A tryptophan on a helix of the target, a DUF4248 domain-containing protein from Parabacteroides, offers its broad ring to an antibody Fv. Around it lie leucines, charged side chains and the target's C-terminal loop. Every effect on binding described here, like every structure, comes from a prediction model and has not been measured in a laboratory.

Target sequence: MTDEKRKIERAWGYQELALKYFPDSKPECASVQLRRWIKLSGELTARLTACGWRPGRKVLTPRQVACIVDHLGEP

Starting antibody: VH: QVQLVQSGAEVKKPGASVKVSCKASGYNFTTGFIHWVRQAPGQGLEWMGWIYPENGQTNYTQMFQGRVTMTRDTSISTAYMEVSRLRSDDTAVYYCARLIYKIRGAGVIIVWGKGTTVTVSS VL: QSALTQPPSASGSPGQSVTISCTGTSSDVEGFDFVSWYQQHPGKAPKLMIYEVSKRSSGVPDRFSGSKSGNTASLTVSGLQAEDEADYYCSSHDSNGNPVFGGGTKLTVL

Co-folded model of the target and the binder:
Amino acid sequence: MTDEKRKIERAWGYQELALKYFPDSKPECASVQLRRWIKLSGELTARLTACGWRPGRKVLTPRQVACIVDHLGEP
Amino acid sequence: QVQLVQSGAEVKKPGASVKVSCKASGYNFTTGFIHWVRQAPGQGLEWMGWIYPENGQTNYTQMFQGRVTMTRDTSISTAYMEVSRLRSDDTAVYYCARLIYKIRGAGVIIVWGKGTTVTVSS
Amino acid sequence: QSALTQPPSASGSPGQSVTISCTGTSSDVEGFDFVSWYQQHPGKAPKLMIYEVSKRSSGVPDRFSGSKSGNTASLTVSGLQAEDEADYYCSSHDSNGNPVFGGGTKLTVL
Repeated sequence: MTDEKRKIERAWGYQELALKYFPDSKPECASVQLRRWIKLSGELTARLTACGWRPGRKVLTPRQVACIVDHLGEP
Repeated sequence: QVQLVQSGAEVKKPGASVKVSCKASGYNFTTGFIHWVRQAPGQGLEWMGWIYPENGQTNYTQMFQGRVTMTRDTSISTAYMEVSRLRSDDTAVYYCARLIYKIRGAGVIIVWGKGTTVTVSS
Repeated sequence: QSALTQPPSASGSPGQSVTISCTGTSSDVEGFDFVSWYQQHPGKAPKLMIYEVSKRSSGVPDRFSGSKSGNTASLTVSGLQAEDEADYYCSSHDSNGNPVFGGGTKLTVL
């Protein structure tokens, strides 16, 4: 099983994922930046909401992580 | 090999409705958002809305709320856009498009249909 | 009444460079990390040229380049050729995440 499959097949902390996209940011700043990227895409917001996501959630399901990675690309 | 094939030109009278089809091929229809964009003669591009084929969710620009209906039939990979209560200023070319914004790394492929000319005249 | 302002026209002679601007109507540049540019010849569908400000779409010559500064994005066409004569549209997203297009710029090759 590859590391890519393990990442997608588990839940992630929201901030944990944000830090992968913004590794040079403080954790709270990384979370804010990832939220901005989601907000700028009505498509990504719609996909995430269909998967049960809500703004402010601290944990992402594996499906929600896969949705973000598919849309934004690998961190 | 991604293709969006649109239905043919339409001529309508004011007050009528028009329904344009957009048949997709070469990708998983259910996961790709279909956008509709129109262009009046000599004018710019105007975004009308999108449909998410997986669940049928739509998002319309405010100008078209109440007059536009976007639907899909996933069994034939086809999206539809209907405009009711047509006016002469609805005369335009109507495009369906599959837009893939922001992807880190590999390039983005953006596919447009060839457009459907709708003429509204009395 | 586009949220993105482009000059209505631009021109240049063959071999020269032309820059087309695209300015947001606010100081908010959040969407400008994702500005794209489309080329449209008469009677044809638009074609994506540039995405994410500066990345060229597949098959687009390197004489097309994009940049931004603040809330203004720019498309530069260098080594201008007759075939570059077309309408050019910038695109971004509004505060609700919806696509928005600039009003378009007609590029004339003299």

Numbering runs sequentially along each chain. At the start, heavy-chain R104 and light-chain F34 rest on that tryptophan, target W37, while heavy-chain H35 hydrogen-bonds to target E43. Each candidate is compared with the parent, the best design so far.

The first candidate is heavy-chain K102M, at a lysine that only grazes target H71 and L72. It brings a large predicted loss in affinity. The model cannot place the antibody reliably, which such faint contacts do not explain. The lysine stays.

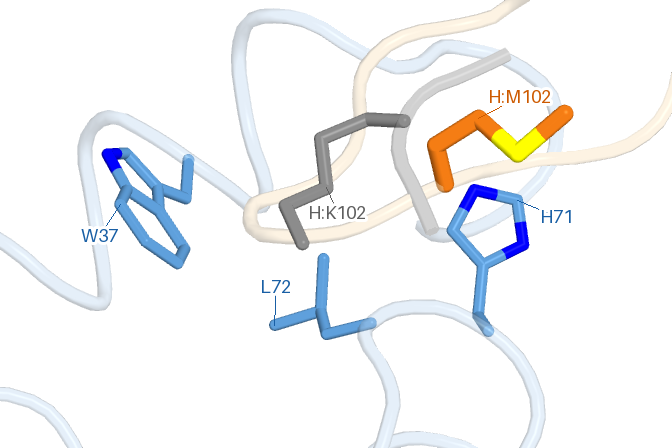
Heavy-chain K102M near target W37, H71 and L72, with the old side chain gray, the new one orange and target residues blue. Each close-up shows one of several predicted models, with close polar atoms joined by dashes; the description keeps to bonds found in a majority of the models.

Next comes heavy-chain I100F/A106L with light-chain H93R. Only the histidine reaches the target, brushing L40. The set seems favorable to predicted binding, and it becomes the parent. Heavy-chain L106 settles against target W37, L40 and S41, while F100 makes no lasting contact. Light-chain R93 lies on target L40 and forms a salt bridge with E43, and heavy-chain K102 gains one with target D70. Hydrophobic burial and charge pairing probably both help, though their shares cannot be separated.

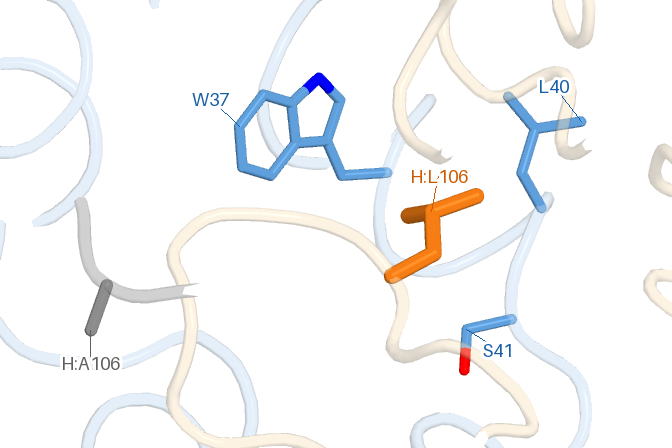
Heavy-chain A106L with target W37, L40 and S41.

In heavy-chain P53I/G105R/I110M, only the glycine starts near the target, skimming W37, H71 and L72. Predicted binding is stronger, and all three mutations are kept. Heavy-chain R105 lies against target Y21 and W37 and hydrogen-bonds to the backbone of L72, G73 and E74. Arginine suits a place where aromatic rings adjoin backbone carbonyls. It is the likeliest contributor, since heavy-chain I53 and M110 hold no contact.

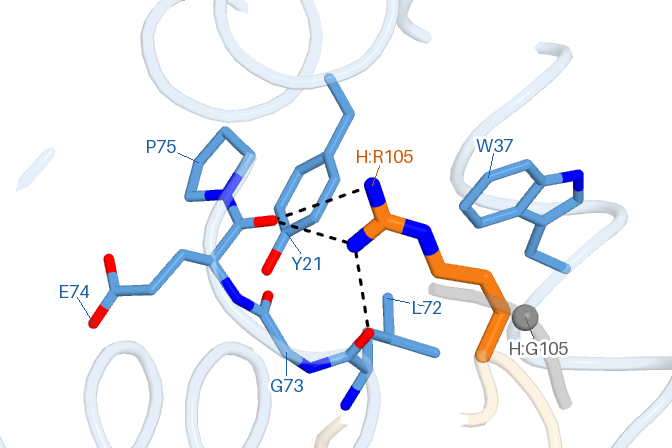
Heavy-chain G105R with target Y21, W37 and L72 through P75.

Heavy-chain Q57L/Y101N is paired with light-chain G97Y. The glutamine grazes target A46, the tyrosine hydrogen-bonds to target R47 and rests on R47, D70 and H71, and the glycine bonds backbone to backbone with target G42. Modelled affinity falls steeply, and the parent stands. No dependable pose emerges, so removing one ring and crowding the glycine's place with another are only possible causes.

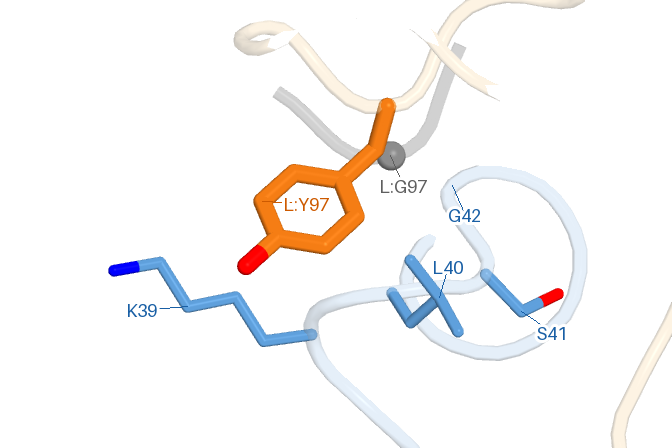
Light-chain G97Y with target K39, L40, S41 and G42.

Heavy-chain F33Y adds a hydroxyl to a ring lying on target E43, A46 and R47. The candidate shows a large predicted loss in affinity and is dropped. The pose shifts, the new ring meets target E43 and H71, and heavy-chain Y101 loses target R47. Because this mutation is made alone, it suggests that the site accommodates even one extra polar group poorly.

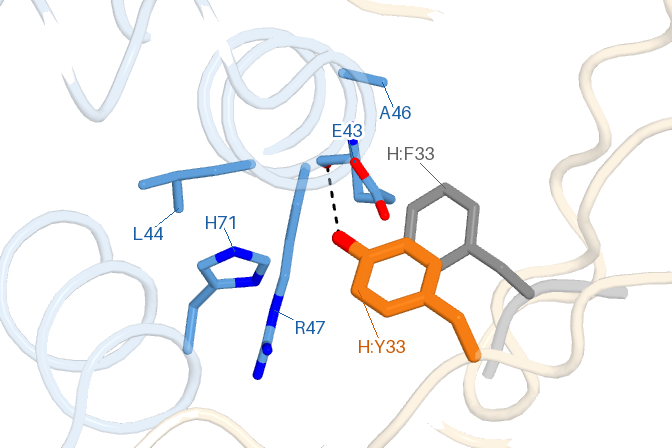
Heavy-chain F33Y with target E43, A46, R47 and H71.

Heavy-chain Y101H with light-chain E30D/R93H alters the tyrosine on target R47, D70 and H71, a glutamate paired with target R36, and the arginine on target L40 and E43. The combination appears strongly unfavorable to predicted binding and is discarded. In a shifted pose, heavy-chain H101 holds only target H71, and both light-chain replacements give up their salt bridges. Shorter side chains may simply lack the reach.

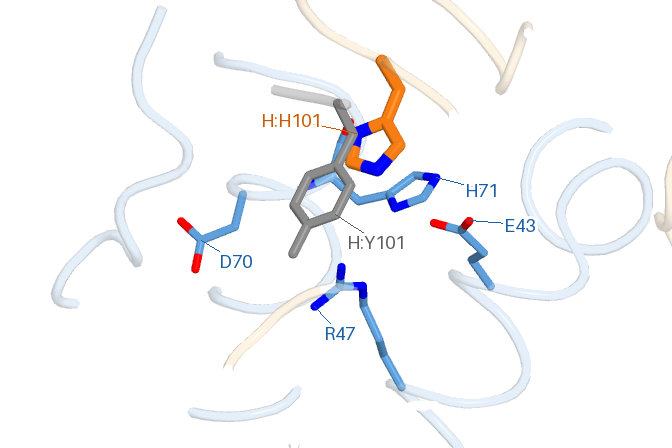
Heavy-chain Y101H with target E43, R47, D70 and H71.

Now consider heavy-chain W50F/K102R with light-chain R93L. The tryptophan covers target G42, E43 and A46, the lysine engages target D70 and the backbone of H71 and G73, and the arginine meets target L40 and E43. Computed binding is weaker, so the parent remains. As the pose moves, heavy-chain F50 and light-chain L93 both lose target E43, and heavy-chain R102 finds no stable partner. Keeping a charge evidently does not guarantee keeping its salt bridge.

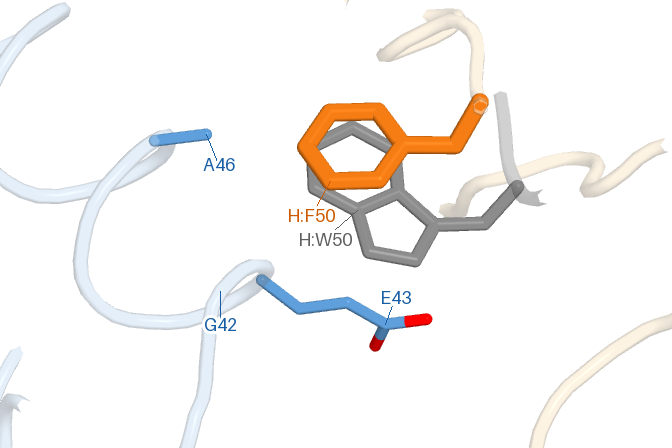
Heavy-chain W50F with target G42, E43 and A46.

Heavy-chain R104G removes an arginine that, in the current parent, no longer holds on to the target. Predicted affinity moves upward, and this becomes the parent. The glycine only brushes target L72, but heavy-chain K102 now rests on target D70 and G73, and heavy-chain L106 adds a backbone hydrogen bond to target H71. Shedding an idle side chain probably lets CDR-H3 seat more closely.

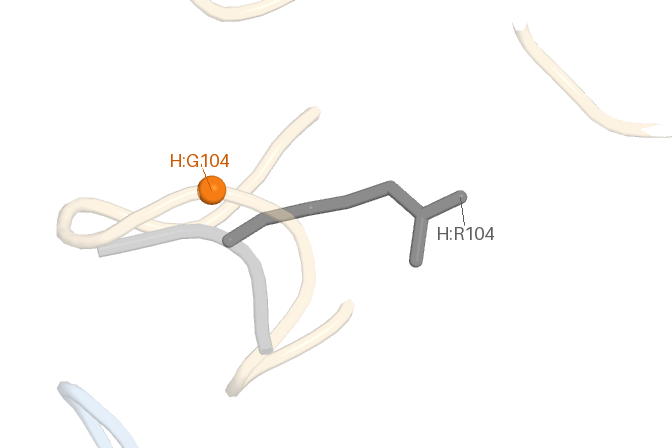
Heavy-chain R104G, with no target residue close enough to draw.

Heavy-chain F33I/Y101D with light-chain F34R replaces three rings, which cover target E43/A46/R47, R47/D70/H71 and W37/L40 respectively. The result is a large predicted loss, and nothing is kept. Heavy-chain I33 retains only target E43, and heavy-chain D101 scarcely reaches target D70. Light-chain R34 keeps target W37 but sits near the positive R36. Lost packing and like-charge repulsion are both plausible causes.

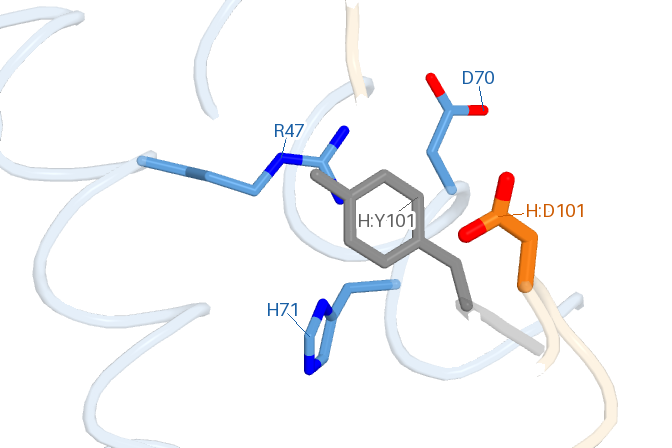
Heavy-chain Y101D with target R47, D70 and H71.

Heavy-chain Y101K joins light-chain D33N/G97T. The tyrosine again starts on target R47, D70 and H71, the aspartate has no regular partner, and the glycine bonds to target G42. This set looks very unfavorable to modelled binding and is rejected. The pose shifts, heavy-chain K101 only skims target D70 and H71, and heavy-chain K102 loses its salt bridge. Light-chain T97 meets target L40 instead of G42. A positive charge does not appear to make up for the ring.

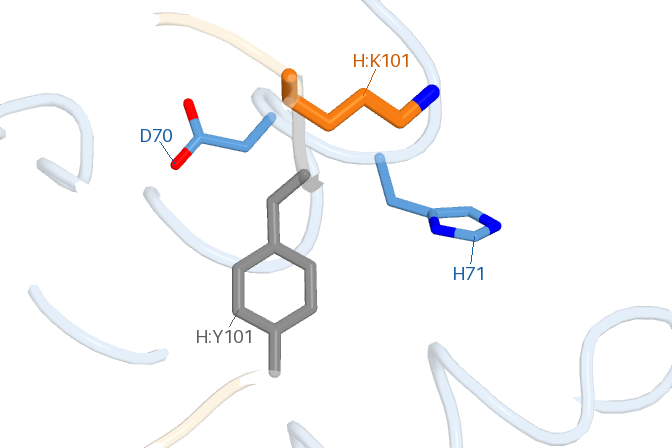
Heavy-chain Y101K with target D70 and H71.

Heavy-chain G104Y with light-chain F34N/D94V changes a glycine grazing target L72, the ring on target W37 and L40, and an aspartate grazing target L40. Predicted binding is weaker, leaving the parent in place. Neither heavy-chain Y104 nor light-chain N34 holds a contact, while light-chain V94 still just brushes target L40. Renewed bulk in CDR-H3 and the uncovered hydrophobic patch may both cost something.

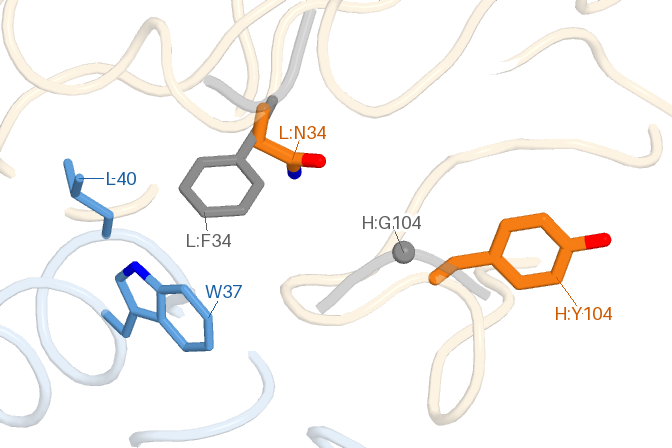
Light-chain F34N and heavy-chain G104Y with target W37 and L40.

Heavy-chain F33Y/Y101L/R105E revisits the two rings flanking target R47, along with the arginine that lies on target Y21, W37 and L72 and bonds to the nearby backbone. Computed affinity drops sharply, and the candidate is set aside. In the altered pose, heavy-chain Y33 meets target E43 and H71, L101 keeps only target H71, and E105 disengages. F33Y is already costly alone, so the other two cannot be judged separately.

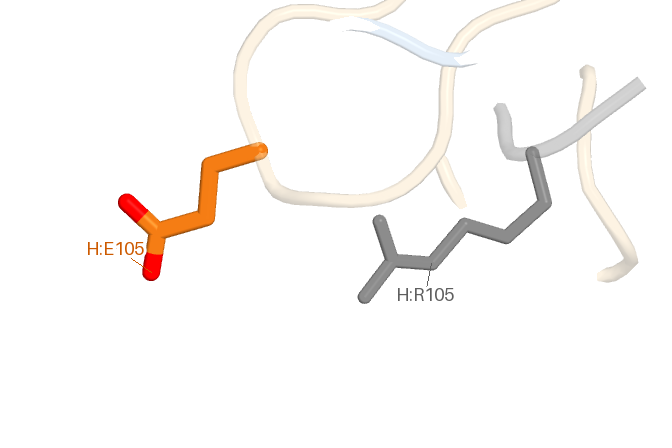
Heavy-chain R105E, with no target residue near enough to show.

Heavy-chain R105E returns with light-chain E30G/R93H. The arginines hold target Y21/W37/L72 and L40/E43 respectively, and the glutamate now only brushes target R36 and L40. The model predicts a large loss in affinity, so the parent holds. The pose moves, heavy-chain E105 and light-chain G30 have no lasting contact, and light-chain H93 loses target E43. Glutamate cannot donate hydrogen bonds to backbone carbonyls, which may explain part of the loss.

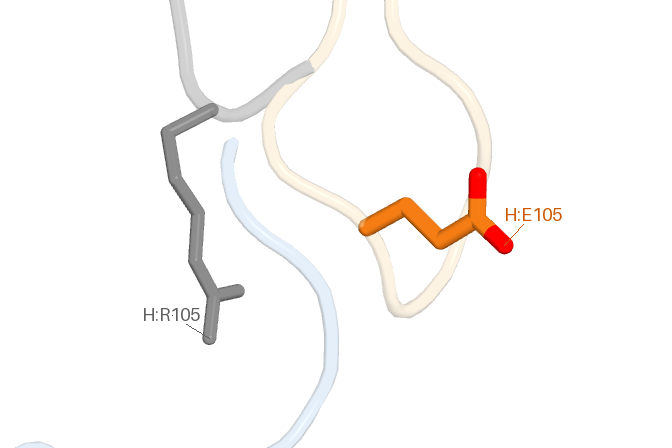
Heavy-chain R105E, without any target residue in drawing range.

Heavy-chain F33K with light-chain R93Y/S95W replaces the ring on target E43, A46 and R47, the arginine on target L40 and E43, and a serine skimming target K39. The trio seems highly unfavorable to predicted binding and is not kept. The model finds no reliable pose. Disturbing two partners of target E43 at once is a plausible reason.

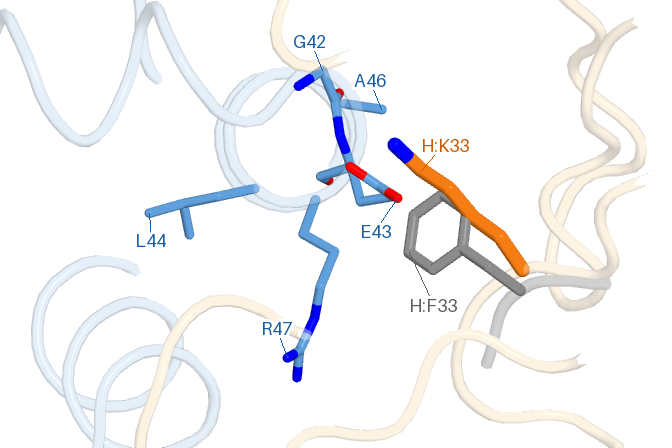
Heavy-chain F33K with target G42, E43, A46 and R47.

Heavy-chain Y52A with light-chain D33E/S95D changes a tyrosine resting on target R47, an unpartnered aspartate and the serine beside target K39. Predicted binding is about the same, and the parent is retained. Heavy-chain A52 loses contact, and light-chain D95 still only grazes target K39. The longer light-chain E33 forms a salt bridge with target R36 and a hydrogen bond to W37, so a gain may be offsetting a loss.

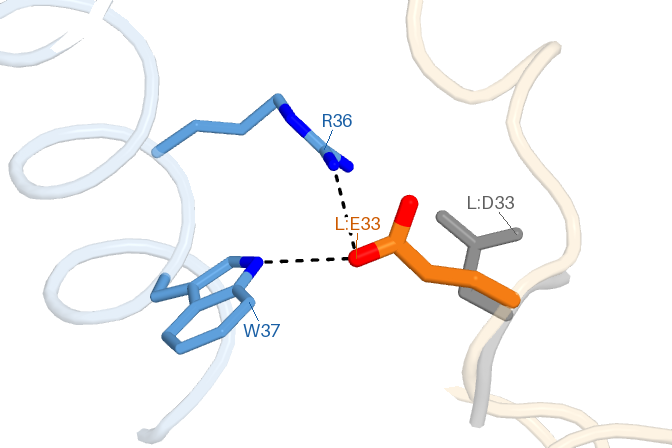
Light-chain D33E with target R36 and W37.

The best design overall carries heavy-chain P53I/I100F/R104G/G105R/A106L/I110M and light-chain H93R. It is predicted to bind far better than the start, with a confidently modelled interface.

Final antibody: VH: QVQLVQSGAEVKKPGASVKVSCKASGYNFTTGFIHWVRQAPGQGLEWMGWIYIENGQTNYTQMFQGRVTMTRDTSISTAYMEVSRLRSDDTAVYYCARLFYKIGRLGVIMVWGKGTTVTVSS VL: QSALTQPPSASGSPGQSVTISCTGTSSDVEGFDFVSWYQQHPGKAPKLMIYEVSKRSSGVPDRFSGSKSGNTASLTVSGLQAEDEADYYCSSRDSNGNPVFGGGTKLTVL

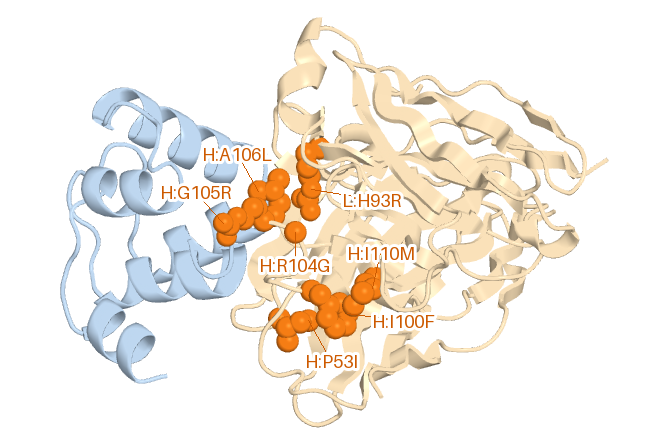
The final complex, with the target pale blue, the antibody pale orange and side chains that differ from the start as orange spheres.

The predictions favor hydrophobic cover for target W37 and L40, supplied by heavy-chain L106 and light-chain F34. Along the target helix bearing E43, A46 and R47, they favor the rings of heavy-chain F33 and W50, with Y101 spanning to target D70 and H71. Heavy-chain H35 and light-chain R93 give target E43 its polar partners, heavy-chain K102 pairs with target D70, and heavy-chain R105 links the target's aromatic rings to its C-terminal backbone. Glycine is favored at heavy-chain 104 and, less certainly, at light-chain 97.

The clearest things to avoid are a hydroxyl at heavy-chain 33 and methionine at heavy-chain 102. Replacing heavy-chain Y101, light-chain F34 or light-chain R93, or reversing the charge at heavy-chain 105, also accompanies weaker predicted binding each time, though always alongside other mutations.